# Designing a nanobody against a Marinobacter ACT domain protein

A lone tryptophan was the only aromatic residue in the site followed here, on an ACT domain-containing protein from an unclassified Marinobacter. It sat on a strand, in a site that also took in valines, a short loop and a helical stretch rich in charged and polar side chains.

The target sequence: MSQPTAQEYQIDCQMTSEPAALERLCQVVRVRGFEVTDVNASLRDQQWRIALTVRGSRSVEMLRKQLEKLHTVERVIADAALRVTQRSA

The starting nanobody: QVQLQESGGGLVQAGSSLRLACAATGSILDFSSIGWYRQAPGKQRGMVAIINRDLIILYADSVKGRFTISRDNAKNTVYLQMNSLKPEDTATYYCHALTGPDGDDEDPYPEYWGQGTQVTVSS

Folding the sequences together gives this model.
């Protein structure tokens, strides 16, 4: 089998709220070969707290390190999504 | 070269609706994201609504339930439907887009801004 199995991961990110910061975060995820399947963002004390659900077969630790390179990103935590996020409000 | 042109702004009474349009000269299918920001005098430019390539939509809390972003790929246009307008929605509204990656992972990808359209909501 030449392709690893795609998995879902939860990415939790704290970042500054400057224009385009959220959009660039999602763009890096896509460039690194992951699909963004859900985004939850809240603005608190002029800082974004963002929870991404991403799916991909590449290293999530590589993705986490690339996200940390963004000048707006202060903290990034990546974990396997042990339970599938339900699509309920 | 990508250009973004906003239209649809104006002066309206509180409670009214407006629909903004952002027409792009490139294919919006090539954008990583496209959306709307607004800036009132003396304030920082703030996100209003964005839609990304995966069709994930985000709204600022202050506009949820009142504003709806949508896109029409055939017309290469993104819309912002603004309902139940309030005086605090008064601002210049800017279309913003990020293009696709250029293959360099060190730098921000090119972004584009429109020139803005004024929305004024009188009480």
């Amino acid at each position: 089998m030449s392709q690893p199995t795609a998995q879902e991961y939860q990415i939790d990110c704290q970042m500054t709220s400057e224009p385009a910061a959220l959009e660039r975060l999602c763009q890096v995820v896509r460039v690194r070969g992951f699909e963004v399947t859900d985004v939850n963002a809240s603005l608190r004390d002029q800082q974004w707290r963002i929870a991404l659900t991403v799916r991909g077969s590449r290293s999530v630790e590589m993705l986490r390190k690339q996200l940390e390179k963004l000048h707006t990103v202060e903290r990034v935590i990546a974990d396997a999504a042990l339970r599938v996020t339900q699509r309920s409000a | 070269q990508v250009q973004l042109q906003e239209s649809g702004g104006g002066l309206v009474q509180a409670g009214s609706s407006l629909r903004l349009a952002c027409a792009a000269t490139g294919s919006i299918l090539d954008f990583s994201s496209i959306g709307w920001y607004r800036q009132a005098p003396g304030k920082q430019r703030g996100m209003v609504a964005i839609i990304n390539r995966d069709l994930i939509i985000l709204y600022a809390d202050s506009v949820k339930g009142r504003f709806t972003i949508s896109r029409d790929n055939a017309k290469n246009t993104v819309y912002l439907q603004m309902n139940s307008l309030k005086p605090e929605d008064t601002a210049t509204y800017y279309c913003h887009a990020l293009t696709g990656p250029d293959g360099d992972d060190e730098d921000p990808y090119p972004e584009y801004w429109g020139q803005g359209t004024q929305v004024t909501v009188s009480s």

Residues are numbered sequentially along each chain, without an antibody numbering scheme. All structures and outcomes below came from computer predictions of the interface, and none was measured. Each candidate was compared with the baseline, the best design up to that point.

1. L58I, in CDR2, made predicted binding stronger and became the baseline. The starting nanobody had no reliable placement on the target, whereas this one settled with I58 against target L22 and V39. Isoleucine branches closer to the backbone than leucine, a shape that may have suited this hydrophobic pair.

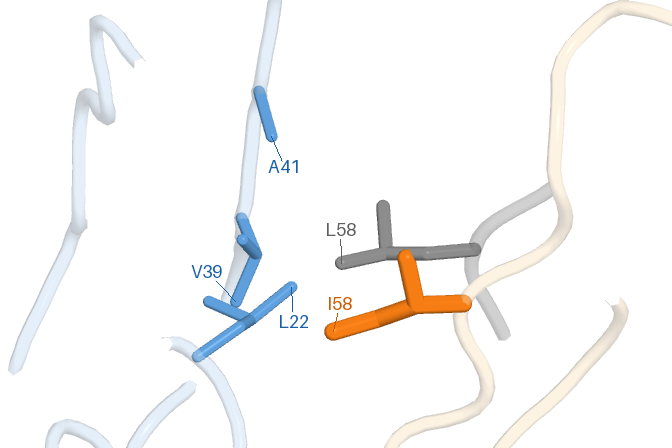
L58I near target L22, V39 and A41, with the old side chain in gray, the new one in orange and target residues in blue. In every panel, a dashed line is a polar contact in that particular model; the text follows the consensus of the predictions, so the two can differ.

2. S32A, in CDR1, scored below the baseline and was dropped. Serine had rested against target Q27 and hydrogen-bonded to it. Alanine lacks the hydroxyl, which may explain why the complex could no longer be modelled with confidence.

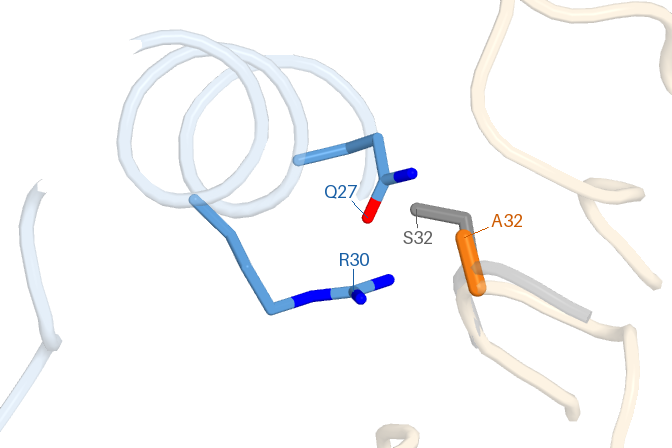
S32A beside target Q27 and R30.

3. S32A+Y109F left predicted binding about level, so the baseline stayed. A32 still touched target Q27, without the hydrogen bond. In CDR3, F109 kept the tyrosine's backbone hydrogen bond to target R24 and added contact with Q27. Binder E111 gained a salt bridge to R24, while binder L98 lost touch with Q27. Since S32A alone had scored lower, the phenylalanine seemed to compensate.

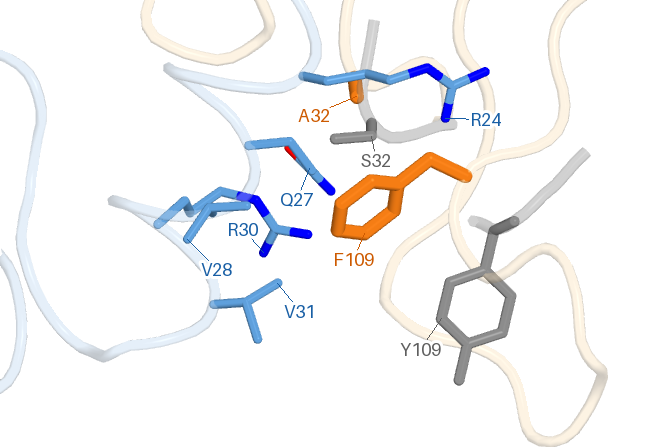
S32A+Y109F with target R24, Q27, V28, R30 and V31.

4. E111D, in CDR3, was predicted to be advantageous and was carried forward with L58I. The glutamate had only grazed target A20 and R24, but aspartate formed a salt bridge with R24. The charge was the same, so the shorter side chain probably held it in a better position.

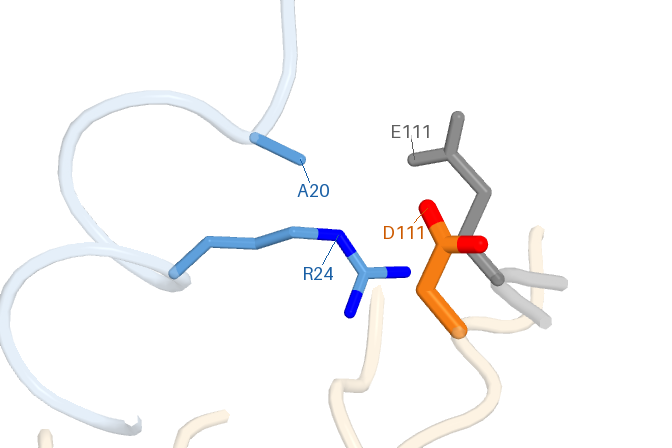
E111D beside target A20 and R24.

5. I56Q gave a far poorer predicted binder. In CDR2, isoleucine had lain across V36, T37 and V39 on a target strand, and with glutamine no dependable complex emerged. A flexible, polar amide was probably a poor cover for this largely nonpolar surface.

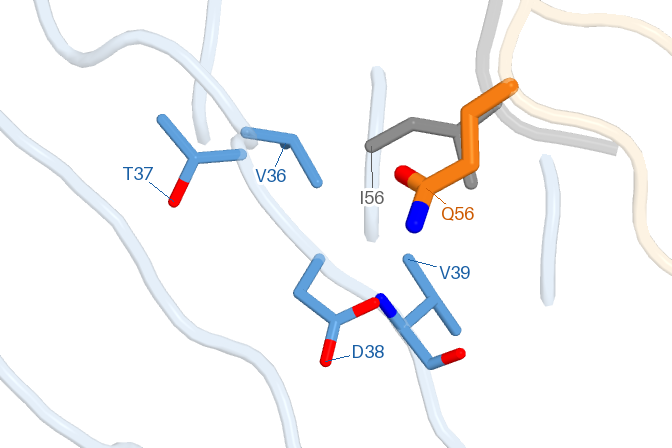
I56Q, laid onto the baseline's pose, with target V36, T37, D38 and V39.

6. With S32K, predicted binding was much weaker. The serine's hydrogen bond to target Q27 was given up again, and the nanobody's placement became uncertain. Lysine also brought length and positive charge near target R30, which could have added to the cost.

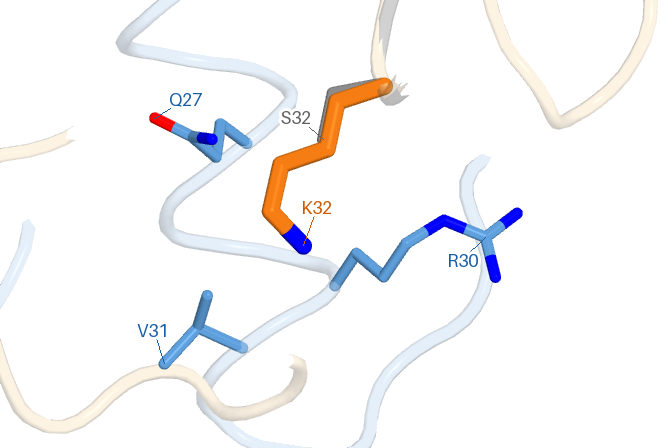
S32K, laid onto the baseline's pose, with target Q27, R30 and V31.

7. D54Y, in CDR2, scored far below the baseline. Aspartate had done two jobs, forming a salt bridge with target R30 and a hydrogen bond to the backbone of target V36. Tyrosine has neither the charge nor the compact shape, a likely reason that no convincing arrangement was found.

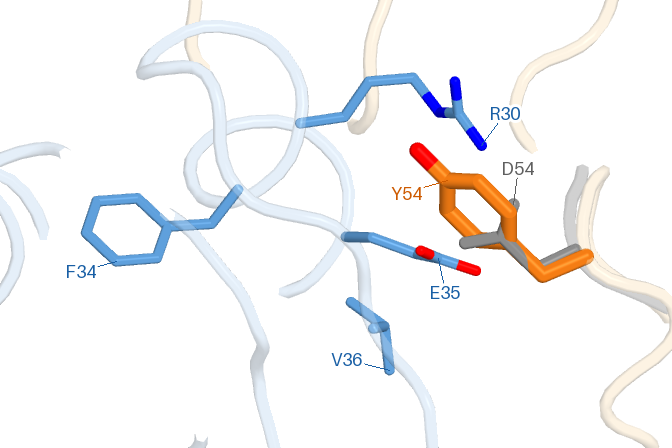
D54Y, laid onto the baseline's pose, with target R30, F34, E35 and V36.

8. S33P+L98R was predicted to be very damaging and left the binding mode unresolved. S33, in CDR1, had touched target E23, while L98, in CDR3, had nestled against target E23, R24 and Q27. Proline may have distorted its loop, or arginine may have been repelled by R24, but the two effects could not be separated.

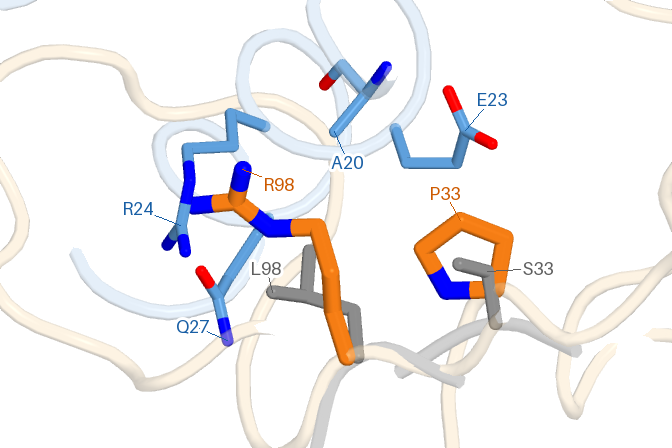
S33P+L98R, laid onto the baseline's pose, with target A20, E23, R24 and Q27.

9. S33N on its own weakened predicted binding sharply. Serine had fitted against target E23, and with asparagine the model found no trustworthy fit. Both are polar, which suggested that room was the limitation at this spot on the helix.

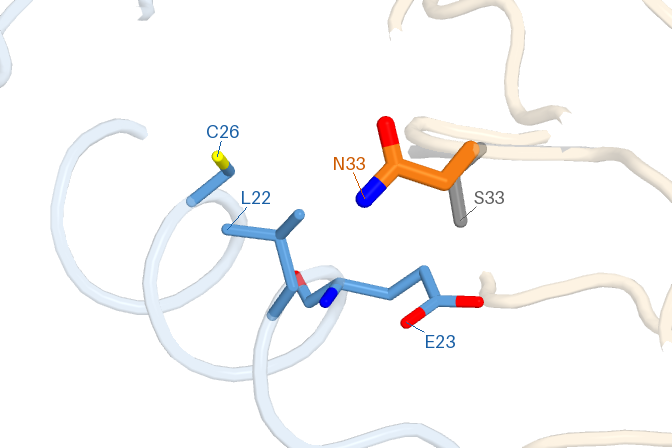
S33N, laid onto the baseline's pose, with target L22, E23 and C26.

10. H96S, at the base of CDR3, produced a much poorer predicted binder with no clear docking position. The histidine had leaned on A20 in the target's loop. Serine was probably too short to reach it, though losing the ring could also have changed how CDR3 was supported.

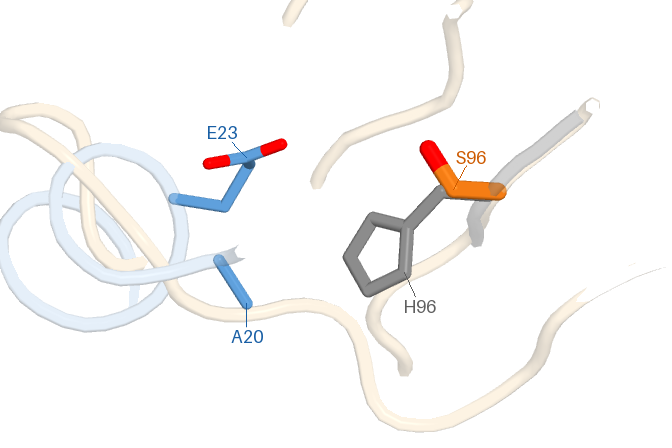
H96S, laid onto the baseline's pose, with target A20 and E23.

11. For N52Y, in CDR2, the prediction fell far below the baseline. Asparagine had only brushed target V36, so lost contacts did not explain why the complex became uncertain. The large, rigid ring may simply not have fitted between CDR2 and the target.

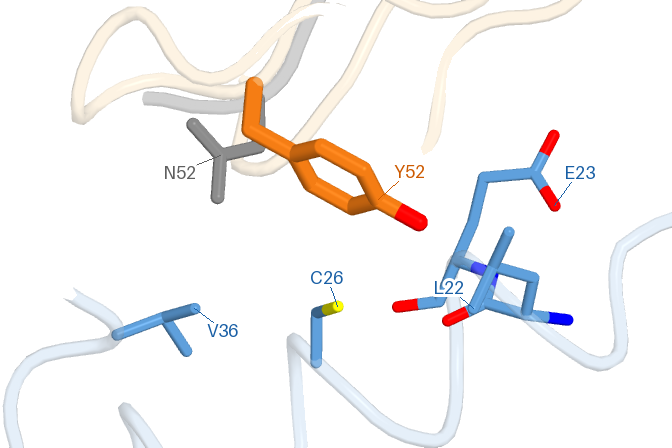
N52Y, laid onto the baseline's pose, with target L22, E23, C26 and V36.

12. L98Y made predicted binding far weaker, and the nanobody could not be placed reliably. Leucine had fitted among target E23, R24 and Q27, whose side chains have nonpolar stems beneath their polar tips. A compact aliphatic group presumably matched that space better than a broad ring.

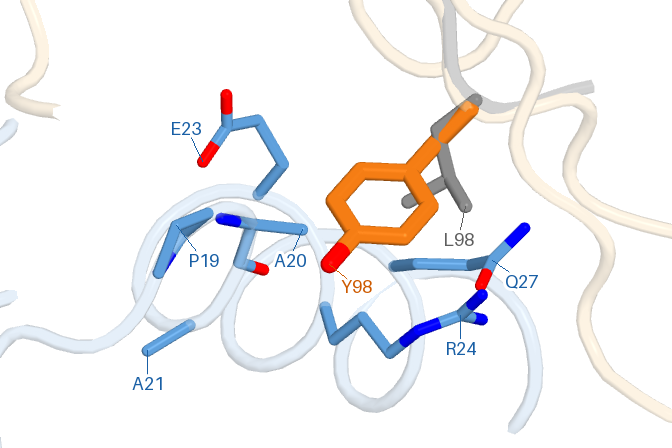
L98Y, laid onto the baseline's pose, with target P19, A20, A21, E23, R24 and Q27.

13. H96N+G100D, both in CDR3, scored far lower and yielded no credible complex. The histidine that met target A20 was removed again, this time along with a glycine that had skimmed target Q27. Losing the ring could have been enough, judging by H96S, but aspartate may also have restricted the loop.

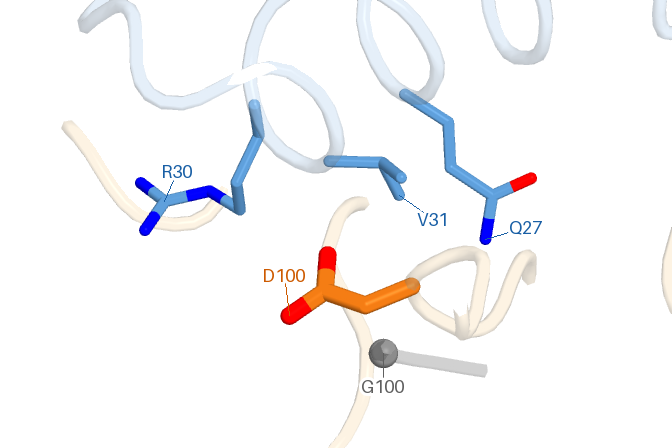
G100D, laid onto the baseline's pose, with target Q27, R30 and V31.

14. I58L, a return to the original residue, was predicted to be damaging. Leucine reached the same target residues, L22 and V39, but binder D54 lost its hydrogen bond to the target V36 backbone. The shape of residue 58 therefore seemed to affect how the rest of CDR2 was seated, and isoleucine stayed.

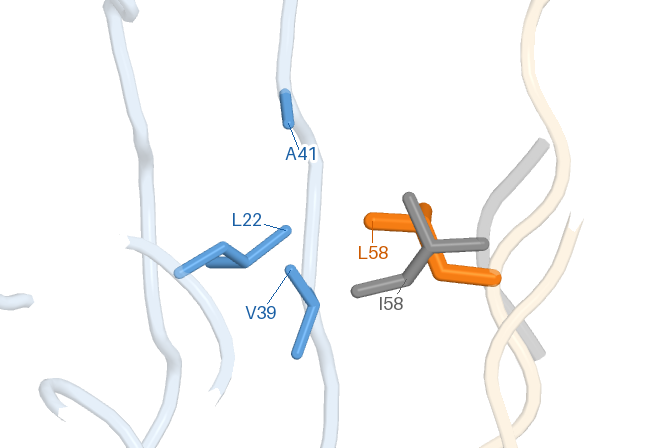
I58L beside target L22, V39 and A41.

15. D54M+D111E was a far poorer predicted binder, with no settled position on the target. The replacements altered both aspartates that had formed salt bridges, D54 with target R30 and D111 with target R24. Methionine could not supply D54's charge or its hydrogen bond to the V36 backbone, and glutamate had already scored lower at 111. Either could have contributed.

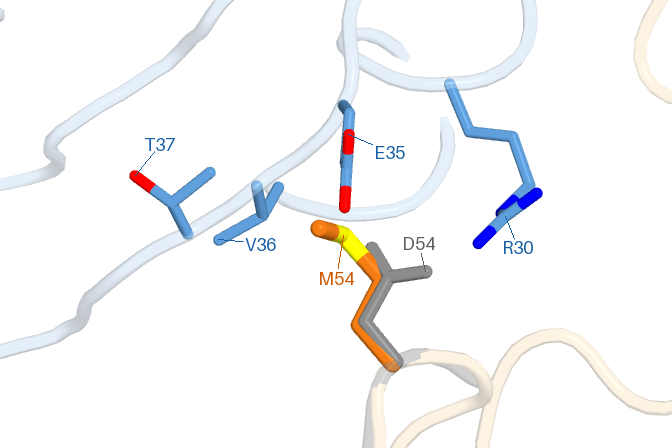
D54M, laid onto the baseline's pose, with target R30, E35, V36 and T37.

16. I56R greatly weakened predicted binding. As with glutamine, the isoleucine's contact with target V36, T37 and V39 gave way to an uncertain complex. Even with target D38 nearby, a positive charge apparently could not stand in for hydrophobic contact.

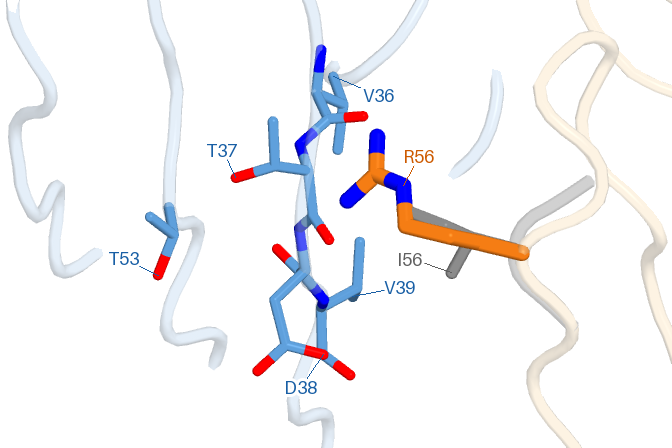
I56R, laid onto the baseline's pose, with target V36, T37, D38, V39 and T53.

17. L98M+T99F landed far below the baseline, without a reliable model of the complex. L98 had met target E23, R24 and Q27, and the backbone of T99 had hydrogen-bonded to Q27. Methionine might have fitted less snugly, or phenylalanine might have shifted the CDR3 backbone, but neither was tried alone.

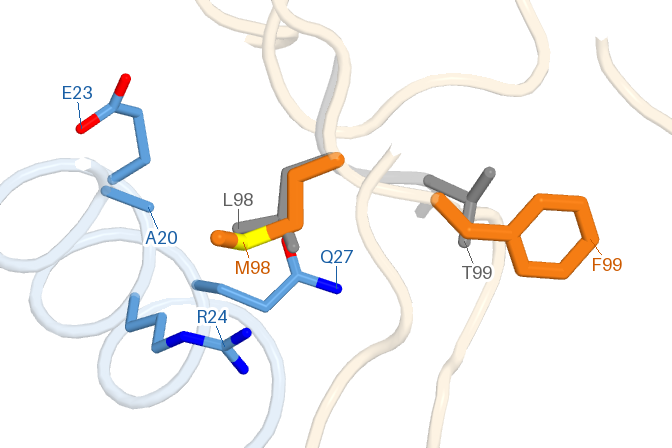
L98M+T99F with target A20, E23, R24 and Q27.

18. N52L+Y109F made predicted binding much stronger, and both replacements entered the baseline. Where asparagine had hardly reached target V36, leucine sat against target C26, plausibly adding hydrophobic contact without tyrosine's bulk. Y109 had only lightly met target R24 and Q27 in the outgoing baseline, whereas F109 lay against Q27 and made a backbone hydrogen bond to R24. Dropping the hydroxyl may have let the ring settle closer. How the gain divided between the two was unknown.

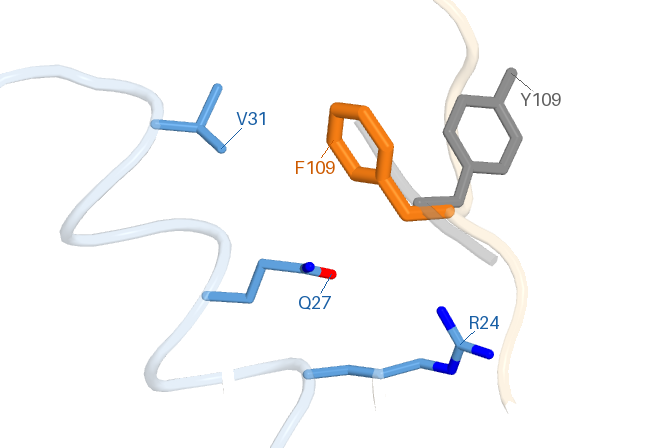
Y109F beside target R24, Q27 and V31.

19. R53P, in CDR2, was predicted to be tolerated, scoring about level with the baseline, and was not kept. Arginine had touched target R30, putting two positive charges close together. Proline kept the contact without the repulsion, and binder D105 gained a salt bridge to target R32. The contacts did not explain why this brought no net gain.

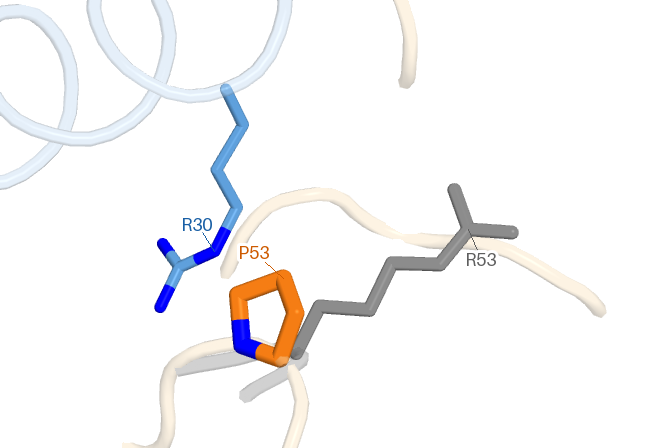
R53P beside target R30.

The best design overall was candidate 18, carrying N52L+L58I+Y109F+E111D. It was a far better predicted binder than the start, with a moderately confident modelled interface.

Its sequence: QVQLQESGGGLVQAGSSLRLACAATGSILDFSSIGWYRQAPGKQRGMVAIILRDLIIIYADSVKGRFTISRDNAKNTVYLQMNSLKPEDTATYYCHALTGPDGDDEDPFPDYWGQGTQVTVSS

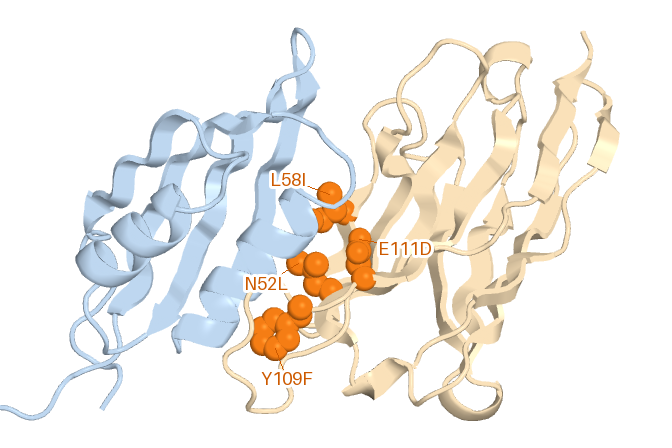
The final complex, with the target in pale blue, the nanobody in pale orange and side chains that differ from the start as orange spheres.

On the target's hydrophobic patch, the predictions favored aliphatic side chains from CDR2: I56 over target V36, T37 and V39, and I58, in preference to leucine, against target L22 and V39. L52 met target C26, though it was only tried together with F109. Binder D54 hydrogen-bonded to the target V36 backbone, but its earlier salt bridge to R30 was absent from the final model.

Along the helix, the predictions favored small serines at binder positions 32 and 33, facing target Q27 and E23, with leucine at 98 and phenylalanine at 109 against the target's polar side chains. The backbone of binder T99 held Q27, a short acid at 111 paired with target R24, and binder H96 covered target A20. Framework residues, never varied, completed the modelled interface: binder Y37 met target P19, A20 and E23, binder W113 met P19, and binder M47 met the lone tryptophan, target W48.

The predictions argued against polar or charged replacements at binder position 56, tyrosine at 52, 54 or 98, larger side chains at 32 and 33, and smaller ones at 96. Overall they favored modest changes of shape that left the existing hydrogen bonds in place.